Designing a minibinder against Pseudomonas TonB

The target was a Pseudomonas periplasmic TonB protein, which links the outer membrane to the inner membrane.

Target sequence: MTTQNQSATEEKKYFNLYLQGIGYLNSVRTITRHRQSYLKVSVAVLQGPADSADYTYIDCTVVGIEAKQLISHCAQEINSSREAVLACFTLSDLWVSPYIHQKGDRRGQPGAGLTSNLLSLSMIKINGETVYIAPPKENTSDESPANATQTPDALDTTDRPETIDDLEAIDSGDLTDGTEDTMAAHDAA

Starting binder sequence: SLKREFYRMLAWSASLVLVQLTPLKKEKAKNFYKDLIKNNIEEEKKSLSPELVEEAEKFLKDMMEALEEGPSEETIKKAKEYRDKYKKWLDENQ

Modelled complex:
């Protein structure tokens, strides 16, 4: 929505970075920081040729109002290892978020994950079957919203990719942050 | 405000009904839309005034009937009337 009134809100100046793509949703969870709750979802973004795509994992904070309702509505399916939830999305901003691996062979080693904000979802498929298509945007004609939600022909939308390792480390950014108690615990280990 | 966010949700819900009344819908998608809209409205009702609760109940009844009946000139017109009503209010009450 680009229409703004000039009442209580100051005009904000942003450098905009948007990513639009298609990928599998994983790991819906709520985290609490500074007495606020944030809804998080991991996205395994499809890249490259449709018949041999790679995944880029981006951990997202869900910020769009409709996106929050959609992600919450589908949380059980998204978190199920037996179901593949594929979505077309728009993200805003992209950050590299450092962390320390908390388990596995790389425990104690530095890692980095991509993080972003999930603004909107334009299509959702569950196990290859389309269950949601977003309404058309107001600045377009009254066209069918289906035109914006096509899946590449070669994609098998029933296959679920592996989930991201170490989401707990990404979510818990403060656990290894600068406290002497945290450093003491690492020394004792 | 609570009323603005409620009307935004109603405008979005009416738009979802219009999507479902198009020729690209599937039965599984129909149930997804019905459940999404119903759950959202029932949650919003918990914090609404009695007048807005009555409005929410009328909206829900009309839209669930439209979804069950399926696409027709009448059902599409009703969904458009609701969508336009709430979008107009939102535009006027920025």
């Amino acid at each position: 929505m680009t229409t703004q009134n000039q009442s209580a809100t100051e005009e904000k100046k942003y450098f905009n970075l948007y990513l639009q793509g298609i990928g599998y949703l994983n790991s819906v969870r709520t985290i609490t920081r500074h007495r606020q709750s944030y809804l998080k979802v991991s996205v395994a973004v499809l890249q490259g040729p449709a018949d041999s795509a790679d995944y880029t994992y981006i951990d997202c904070t869900v910020v769009g109002i409709e996106a929050k309702q959609l992600i919450s509505h589908c949380a059980q399916e998204i978190n199920s290892s037996r179901e593949a939830v594929l979505a077309c999305f728009t993200l805003s901003d992209l950050w590299v978020s450092p962390y320390i691996h908390q388990k596995g062979d790389r425990r104690g080693q530095p890692g980095a994950g991509l993080t972003s904000n999930l603004l909107s979802l334009s299509m959702i498929k569950i196990n290859g079957e389309t269950v949601y298509i977003a309404p058309p945007k107001e600045n377009t004609s009254d066209e069918s919203p289906a035109n914006a939600t096509q899946t590449p022909d070669a994609l098998d939308t029933t296959d679920r990719p592996e989930t991201i390792d170490d989401l707990e480390a990404i979510d818990s950014g403060d656990l290894t942050d600068g406290t002497e108690d945290t450093m003491a615990a690492h020394d004792a280990a | 405000s609570l009323k603005r966010e409620f009307y935004r949700m109603l405008a979005w819900s009416a738009s979802l009904v219009l999507v479902q009344l198009t020729p690209l819908k599937k039965e599984k998608a129909k149930n997804f839309y019905k459940d999404l809209i119903k759950n959202n409205i029932e949650e919003e009702k918990k914090s609404l005034s009695p007048e807005l609760v009555e409005e929410a109940e009328k909206f829900l009844k009309d839209m669930m009937e439209a979804l069950e009946e399926g696409p027709s000139e009448e059902t599409i017109k009703k969904a458009k009337e609701y969508r336009d009503k709430y979008k107009k209010w939102l535009d006027e009450n920025q």

Nothing was measured at the bench; all structures and binding outcomes here were computed predictions.

The first mutant was K25->M, at a binder loop lysine that had no consistent contact with the target. Predicted binding was greatly reduced relative to the starting sequence, which remained the working design. The mutant could not be placed reliably on the target, so there were no contacts to explain the drop.

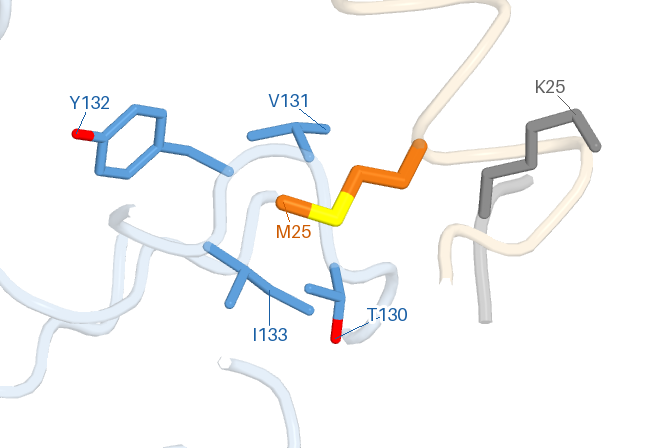
K25->M overlaid on the earlier pose, with the old side chain in gray, the new one in orange and target T130, V131, Y132 and I133 in blue. Only one of the repeated predictions is pictured each time, with dashes for its possible hydrogen bonds; the text counts only contacts that most of the models share.

L24->Q changed the neighboring loop residue, which also had no regular partner on the target. The calculation strongly disfavored it and found no convincing bound arrangement. Perhaps the leucine helped shape the binder's own loop.

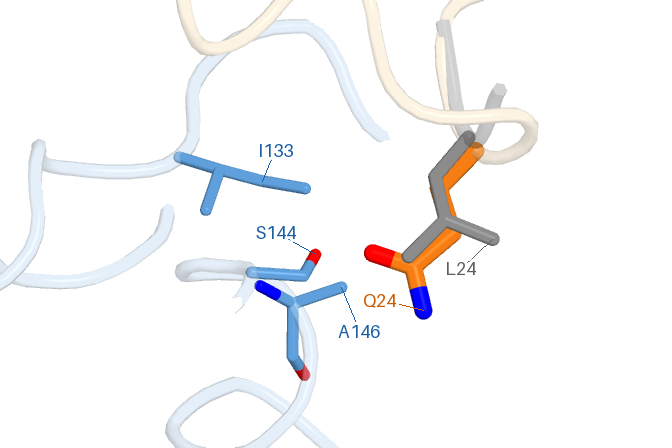
L24->Q overlaid on the earlier pose, with target I133, S144 and A146.

Next came L24->I/Y33->W/N39->L. In the binder's second helix, Y33 had rested against target Y132 and hydrogen-bonded to the backbone of target I133, while N39 only grazed target H73. This mutant badly underperformed in silico, and its position on the target was uncertain. Tryptophan lacks the tyrosine hydroxyl and might have broken that hydrogen bond, but the three changes could not be separated.

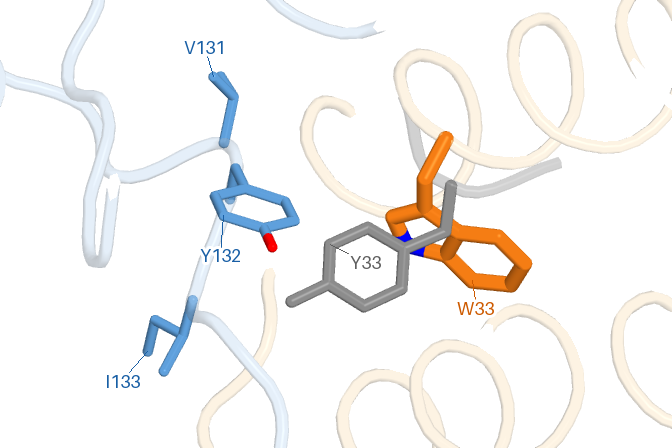
Y33->W with target V131, Y132 and I133.

K28->F/L36->M/K87->Y replaced three interface residues. Binder K28 had lain against target V131, L36 against target H73, and K87 had formed a salt bridge with target E138. Predicted binding was reduced. F28 met target T130 and I133 instead, M36 touched target L70, H73 and Y132, and Y87 found no lasting partner. The methionine's wider reach did not make the combination better, and the cost could not be assigned to one change.

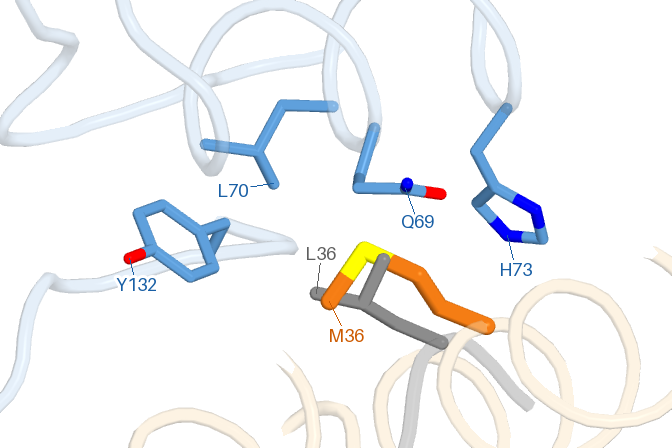
L36->M with target Q69, L70, H73 and Y132.

D35->N removed the charge from a second-helix residue that just brushed target H73. The result was expected to be a much weaker binder, and no dependable complex emerged. The negative charge may have mattered near the histidine or within the lysine-rich binder helix, though so faint a contact hardly explained the size of the effect.

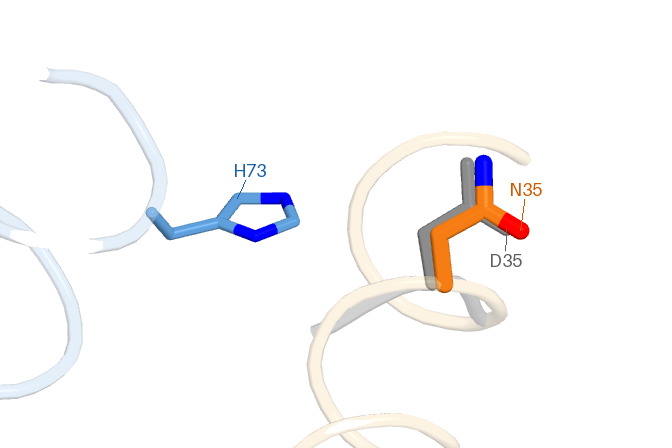
D35->N overlaid on the earlier pose, beside target H73.

V19->A shortened a first-helix side chain that sat against target P135. It underperformed the working design in silico. The alanine no longer held a target contact, and binder K28 also lost its contact with target V131. A single methyl group was probably too short to cover the nonpolar proline ring.

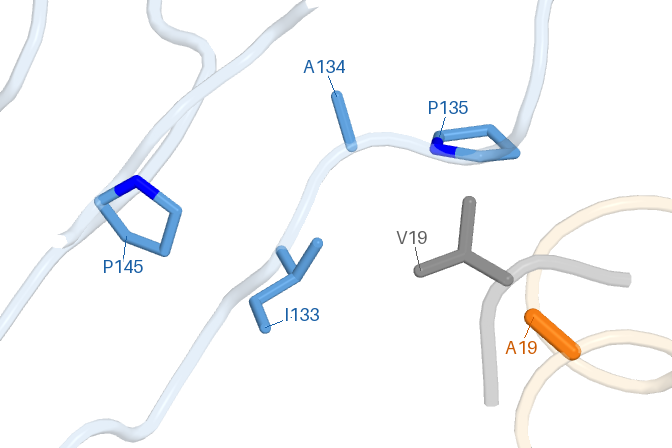
V19->A with target I133, A134, P135 and P145.

K87->E reversed the charge of the fourth-helix lysine paired with target E138. Predicted binding was essentially unchanged, and the change was not kept. The glutamate made no persistent target contact, which suggested that the salt bridge had been worth little, as is common for ion pairs exposed to water.

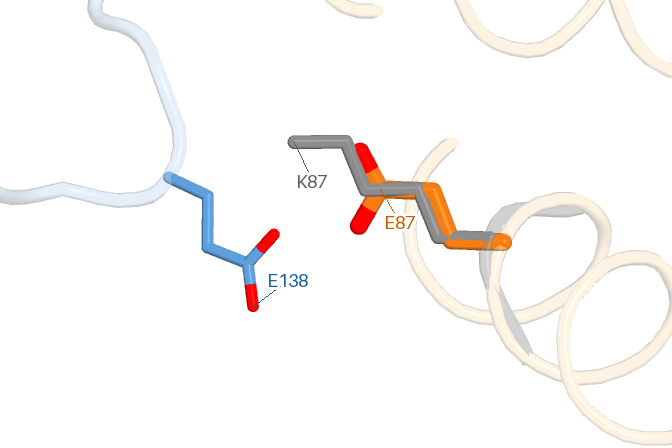
K87->E with target E138.

W12->F altered a first-helix tryptophan that spanned target E66, Q69, L70, Y132 and P135. The calculation disfavored this mutant. Phenylalanine retained only target E66 and P135. The larger indole ring apparently bridged the target's helix, strand and loop in a way that a single ring could not.

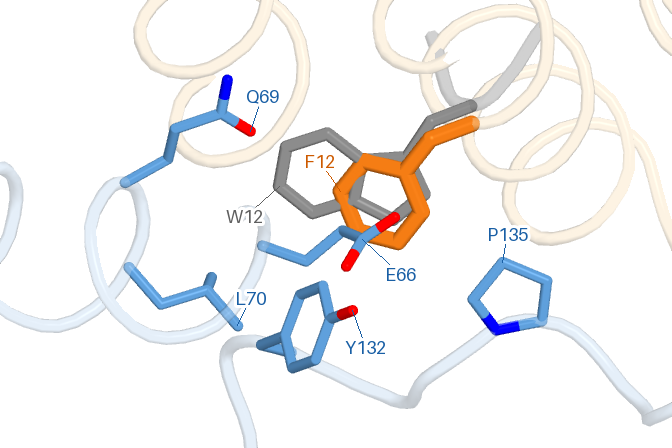
W12->F with target E66, Q69, L70, Y132 and P135.

In Q20->Y/K25->M/D35->E, neither binder Q20 nor K25 had made a regular target contact, and D35 had grazed target H73. Predicted binding was greatly improved, and this became the working design. M25 now lay against target I133, Y20 had no steady partner, and E35 still only brushed target H73 while preserving the negative charge. Methionine against isoleucine is a plausible hydrophobic gain, yet K25->M alone had been strongly disfavored. The benefit therefore seemed to need one or both of the other changes, for reasons the contacts did not reveal.

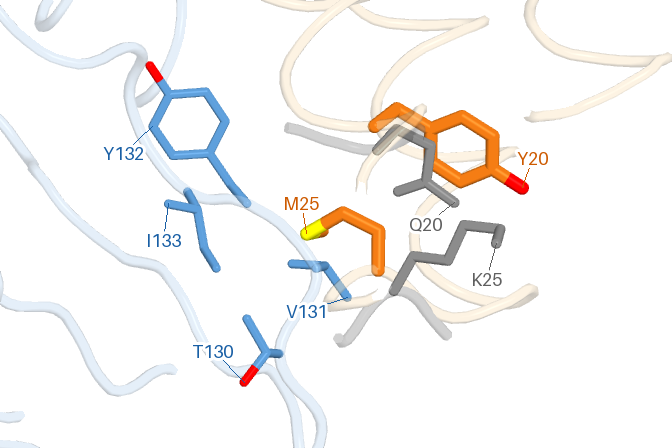
K25->M and Q20->Y with target T130, V131, Y132 and I133.

On that new background, E44->Y replaced a second-helix glutamate with no consistent target contact. The mutant was strongly disfavored by the calculation. The tyrosine skimmed target Q69, and binder L36 gained a contact with that same residue. Those additions did not account for the drop; losing a charge and exposing an aromatic ring may have cost more than they returned.

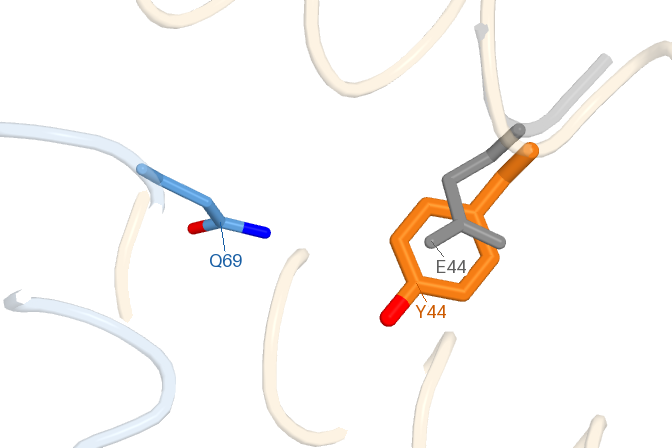
E44->Y beside target Q69.

S13->Q/E44->Y/M64->E changed one residue in each of the binder's first three helices, none of which had steadily engaged the target. A much weaker binder was expected. Q13 lightly touched target Q69, Y44 skimmed target I65 and Q69, and E64 had no target partner, while binder W12 picked up target Y132. Since E44->Y had caused a large drop alone, it could have been enough here, and the other two changes did not rescue it.

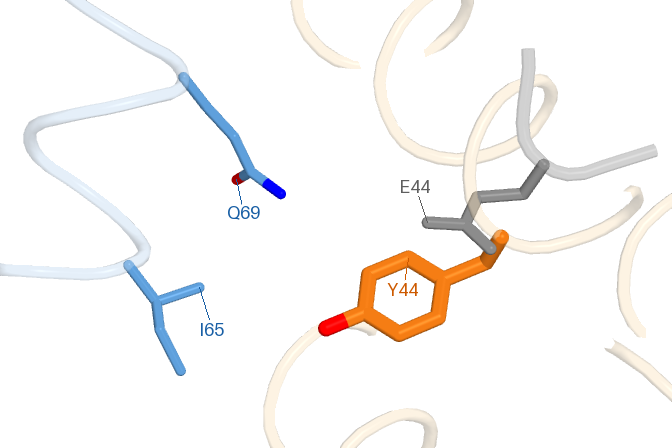
E44->Y with target I65 and Q69.

K26->S shortened a binder loop lysine that had only a glancing contact with target E129. Predicted binding fell sharply. The serine held no target contact, and the binder shifted on the target. The lysine's positive charge may have helped orient the loop toward that glutamate, since electrostatic attraction does not require tight packing.

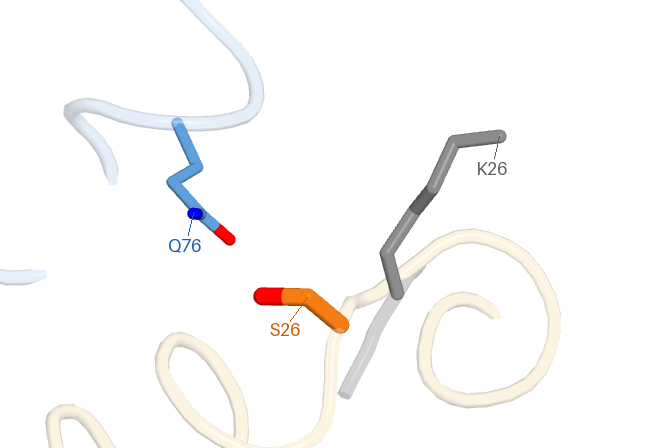
K26->S with target Q76, the earlier binder overlaid on the new pose.

R8->A/A29->E/F32->L followed. Binder R8 had formed a salt bridge with target E66, A29 had sat against target V131, and F32 had nestled among target L70, H73, C74, V131 and Y132. The mutant underperformed by a wide margin in silico and had no trustworthy binding geometry. Losing an ion pair, putting a charge against valine and shrinking a central aromatic were all plausible causes, but none was tested alone.

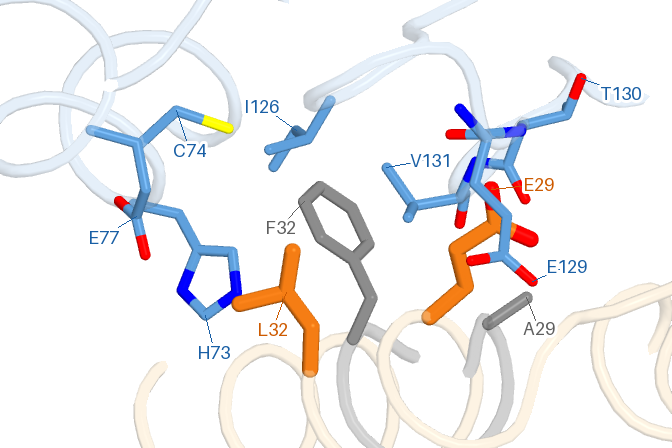
F32->L and A29->E overlaid on the earlier pose, with target residues including H73, C74, I126 and V131.

K26->N put an amide in place of the lysine that grazed target E129. Predicted binding was reduced. The asparagine hydrogen-bonded to the backbone of target T130, and binder W12 gained target Y132, but binder V19 lost its contact with target I133. The hydrogen bond might explain why asparagine cost less than serine, while both results were consistent with a useful positive charge here.

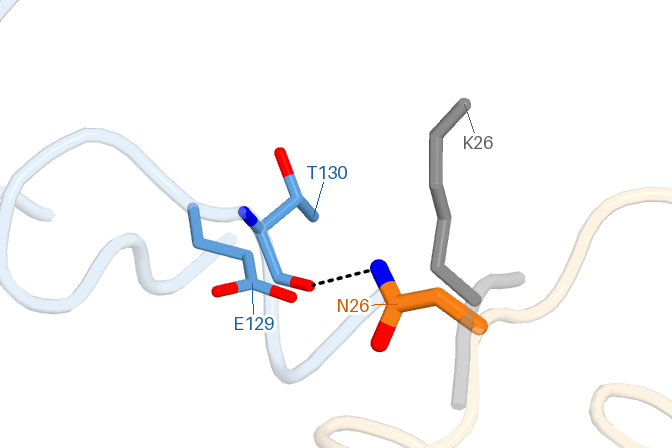
K26->N with target E129 and T130.

W12->F was then tried in the current working design, where the tryptophan touched target E66, Q69, L70 and P135. The calculation disfavored it heavily. Once more phenylalanine kept only target E66 and P135, supporting the idea that the indole's reach to Q69 and L70 on the target helix mattered.

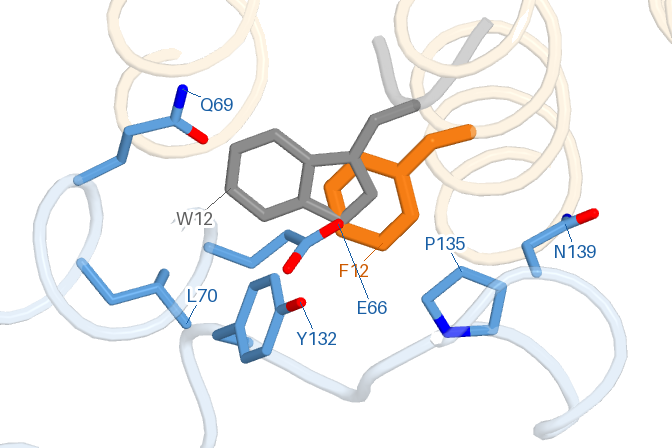
W12->F with target E66, Q69, L70, Y132, P135 and N139.

P23->Q replaced a binder loop proline that had no regular target contact. It outperformed the working design in silico and was carried forward in its place. The glutamine had no steady partner either, so the effect was presumably indirect. Proline restricts the backbone, and removing it may have let the loop bearing M25 settle more comfortably.

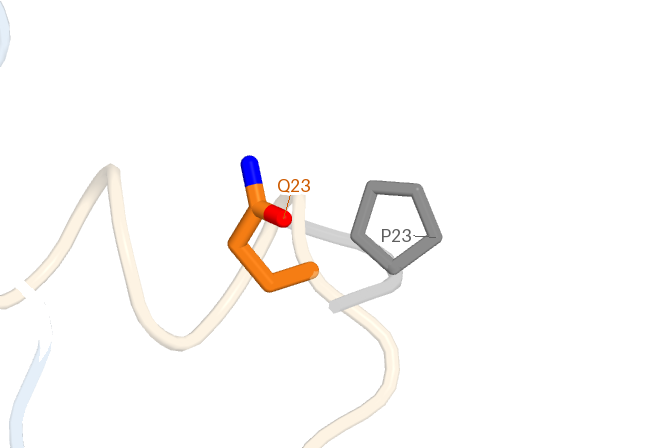
P23->Q, with no target residue close enough to be drawn.

W12->F/V19->S/K58->E was built on that design. Binder W12 had contacted target E66, Q69, L70 and P135, V19 had covered target I133 and P135, and K58 in the third helix had no target partner. Predicted binding was greatly reduced. F12 again kept only target E66 and P135, S19 traded its packing for a hydrogen bond to the target I133 backbone, and E58 remained unengaged. Binder Q23 gained target I133, and M25 gained target T130 and V131. Given the earlier single changes, lost nonpolar coverage at binder positions 12 and 19 probably outweighed these additions, although their shares were unknown.

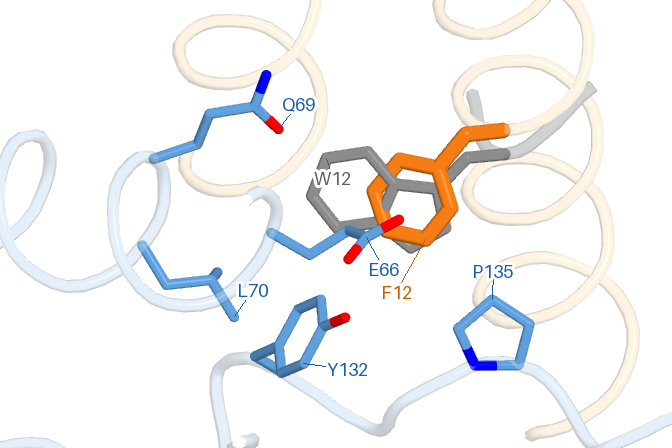
W12->F in the triple mutant, with target E66, Q69, L70, Y132 and P135.

K87->Y changed a binder lysine that by now only brushed target E138. Predicted binding stayed about the same, and the working design kept its lysine. The tyrosine made no lasting target contact. Together with the glutamate result, this suggested that position 87 contributed little.

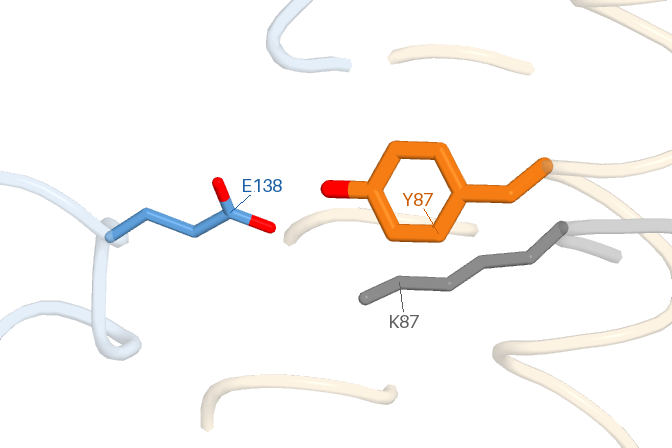
K87->Y with target E138.

The best design overall carried Q20->Y/P23->Q/K25->M/D35->E. It was expected to be a much stronger binder than the starting sequence, and its interface was modelled with confidence.

Final binder sequence: SLKREFYRMLAWSASLVLVYLTQLMKEKAKNFYKELIKNNIEEEKKSLSPELVEEAEKFLKDMMEALEEGPSEETIKKAKEYRDKYKKWLDENQ

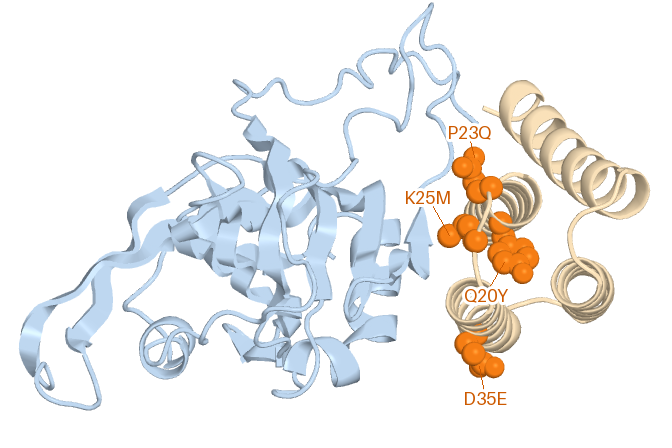
The whole final complex, with the target in pale blue, the binder in pale orange and the side chains that differ from the start as orange spheres.

Taken together, the predictions favored a binder that covered both the target helix from E66 to C74 and the target strand and loop from V131 to P135, mostly with nonpolar side chains. On the binder's first helix, that meant tryptophan at 12 to reach from the target helix to P135, and a hydrophobic residue such as valine at 19 against target I133 and P135, with binder S15 and L16 alongside. On the second helix, F32 lay between the target's helix and strand, K28 and the small A29 met target V131, and L36 covered target L70 and H73. Binder Y33 and N40 supplied hydrogen bonds to the target I133 backbone and target Q69, respectively. These second-helix roles rested on modelled contacts and, for some, combined changes, so they were less firmly established.

In the binder loop, the calculations preferred glutamine over proline at 23, leucine at 24 and lysine at 26. Methionine at 25, against target I133, was favored only in the company of binder Y20 and E35. They argued against shrinking binder residues 12 or 19, swapping the acid at 35 for asparagine, or putting tyrosine at 44, and were indifferent to the changes tried at 87. Extra contacts at the rim did not reliably improve predicted binding, and the favored designs kept the aromatic and hydrophobic center intact.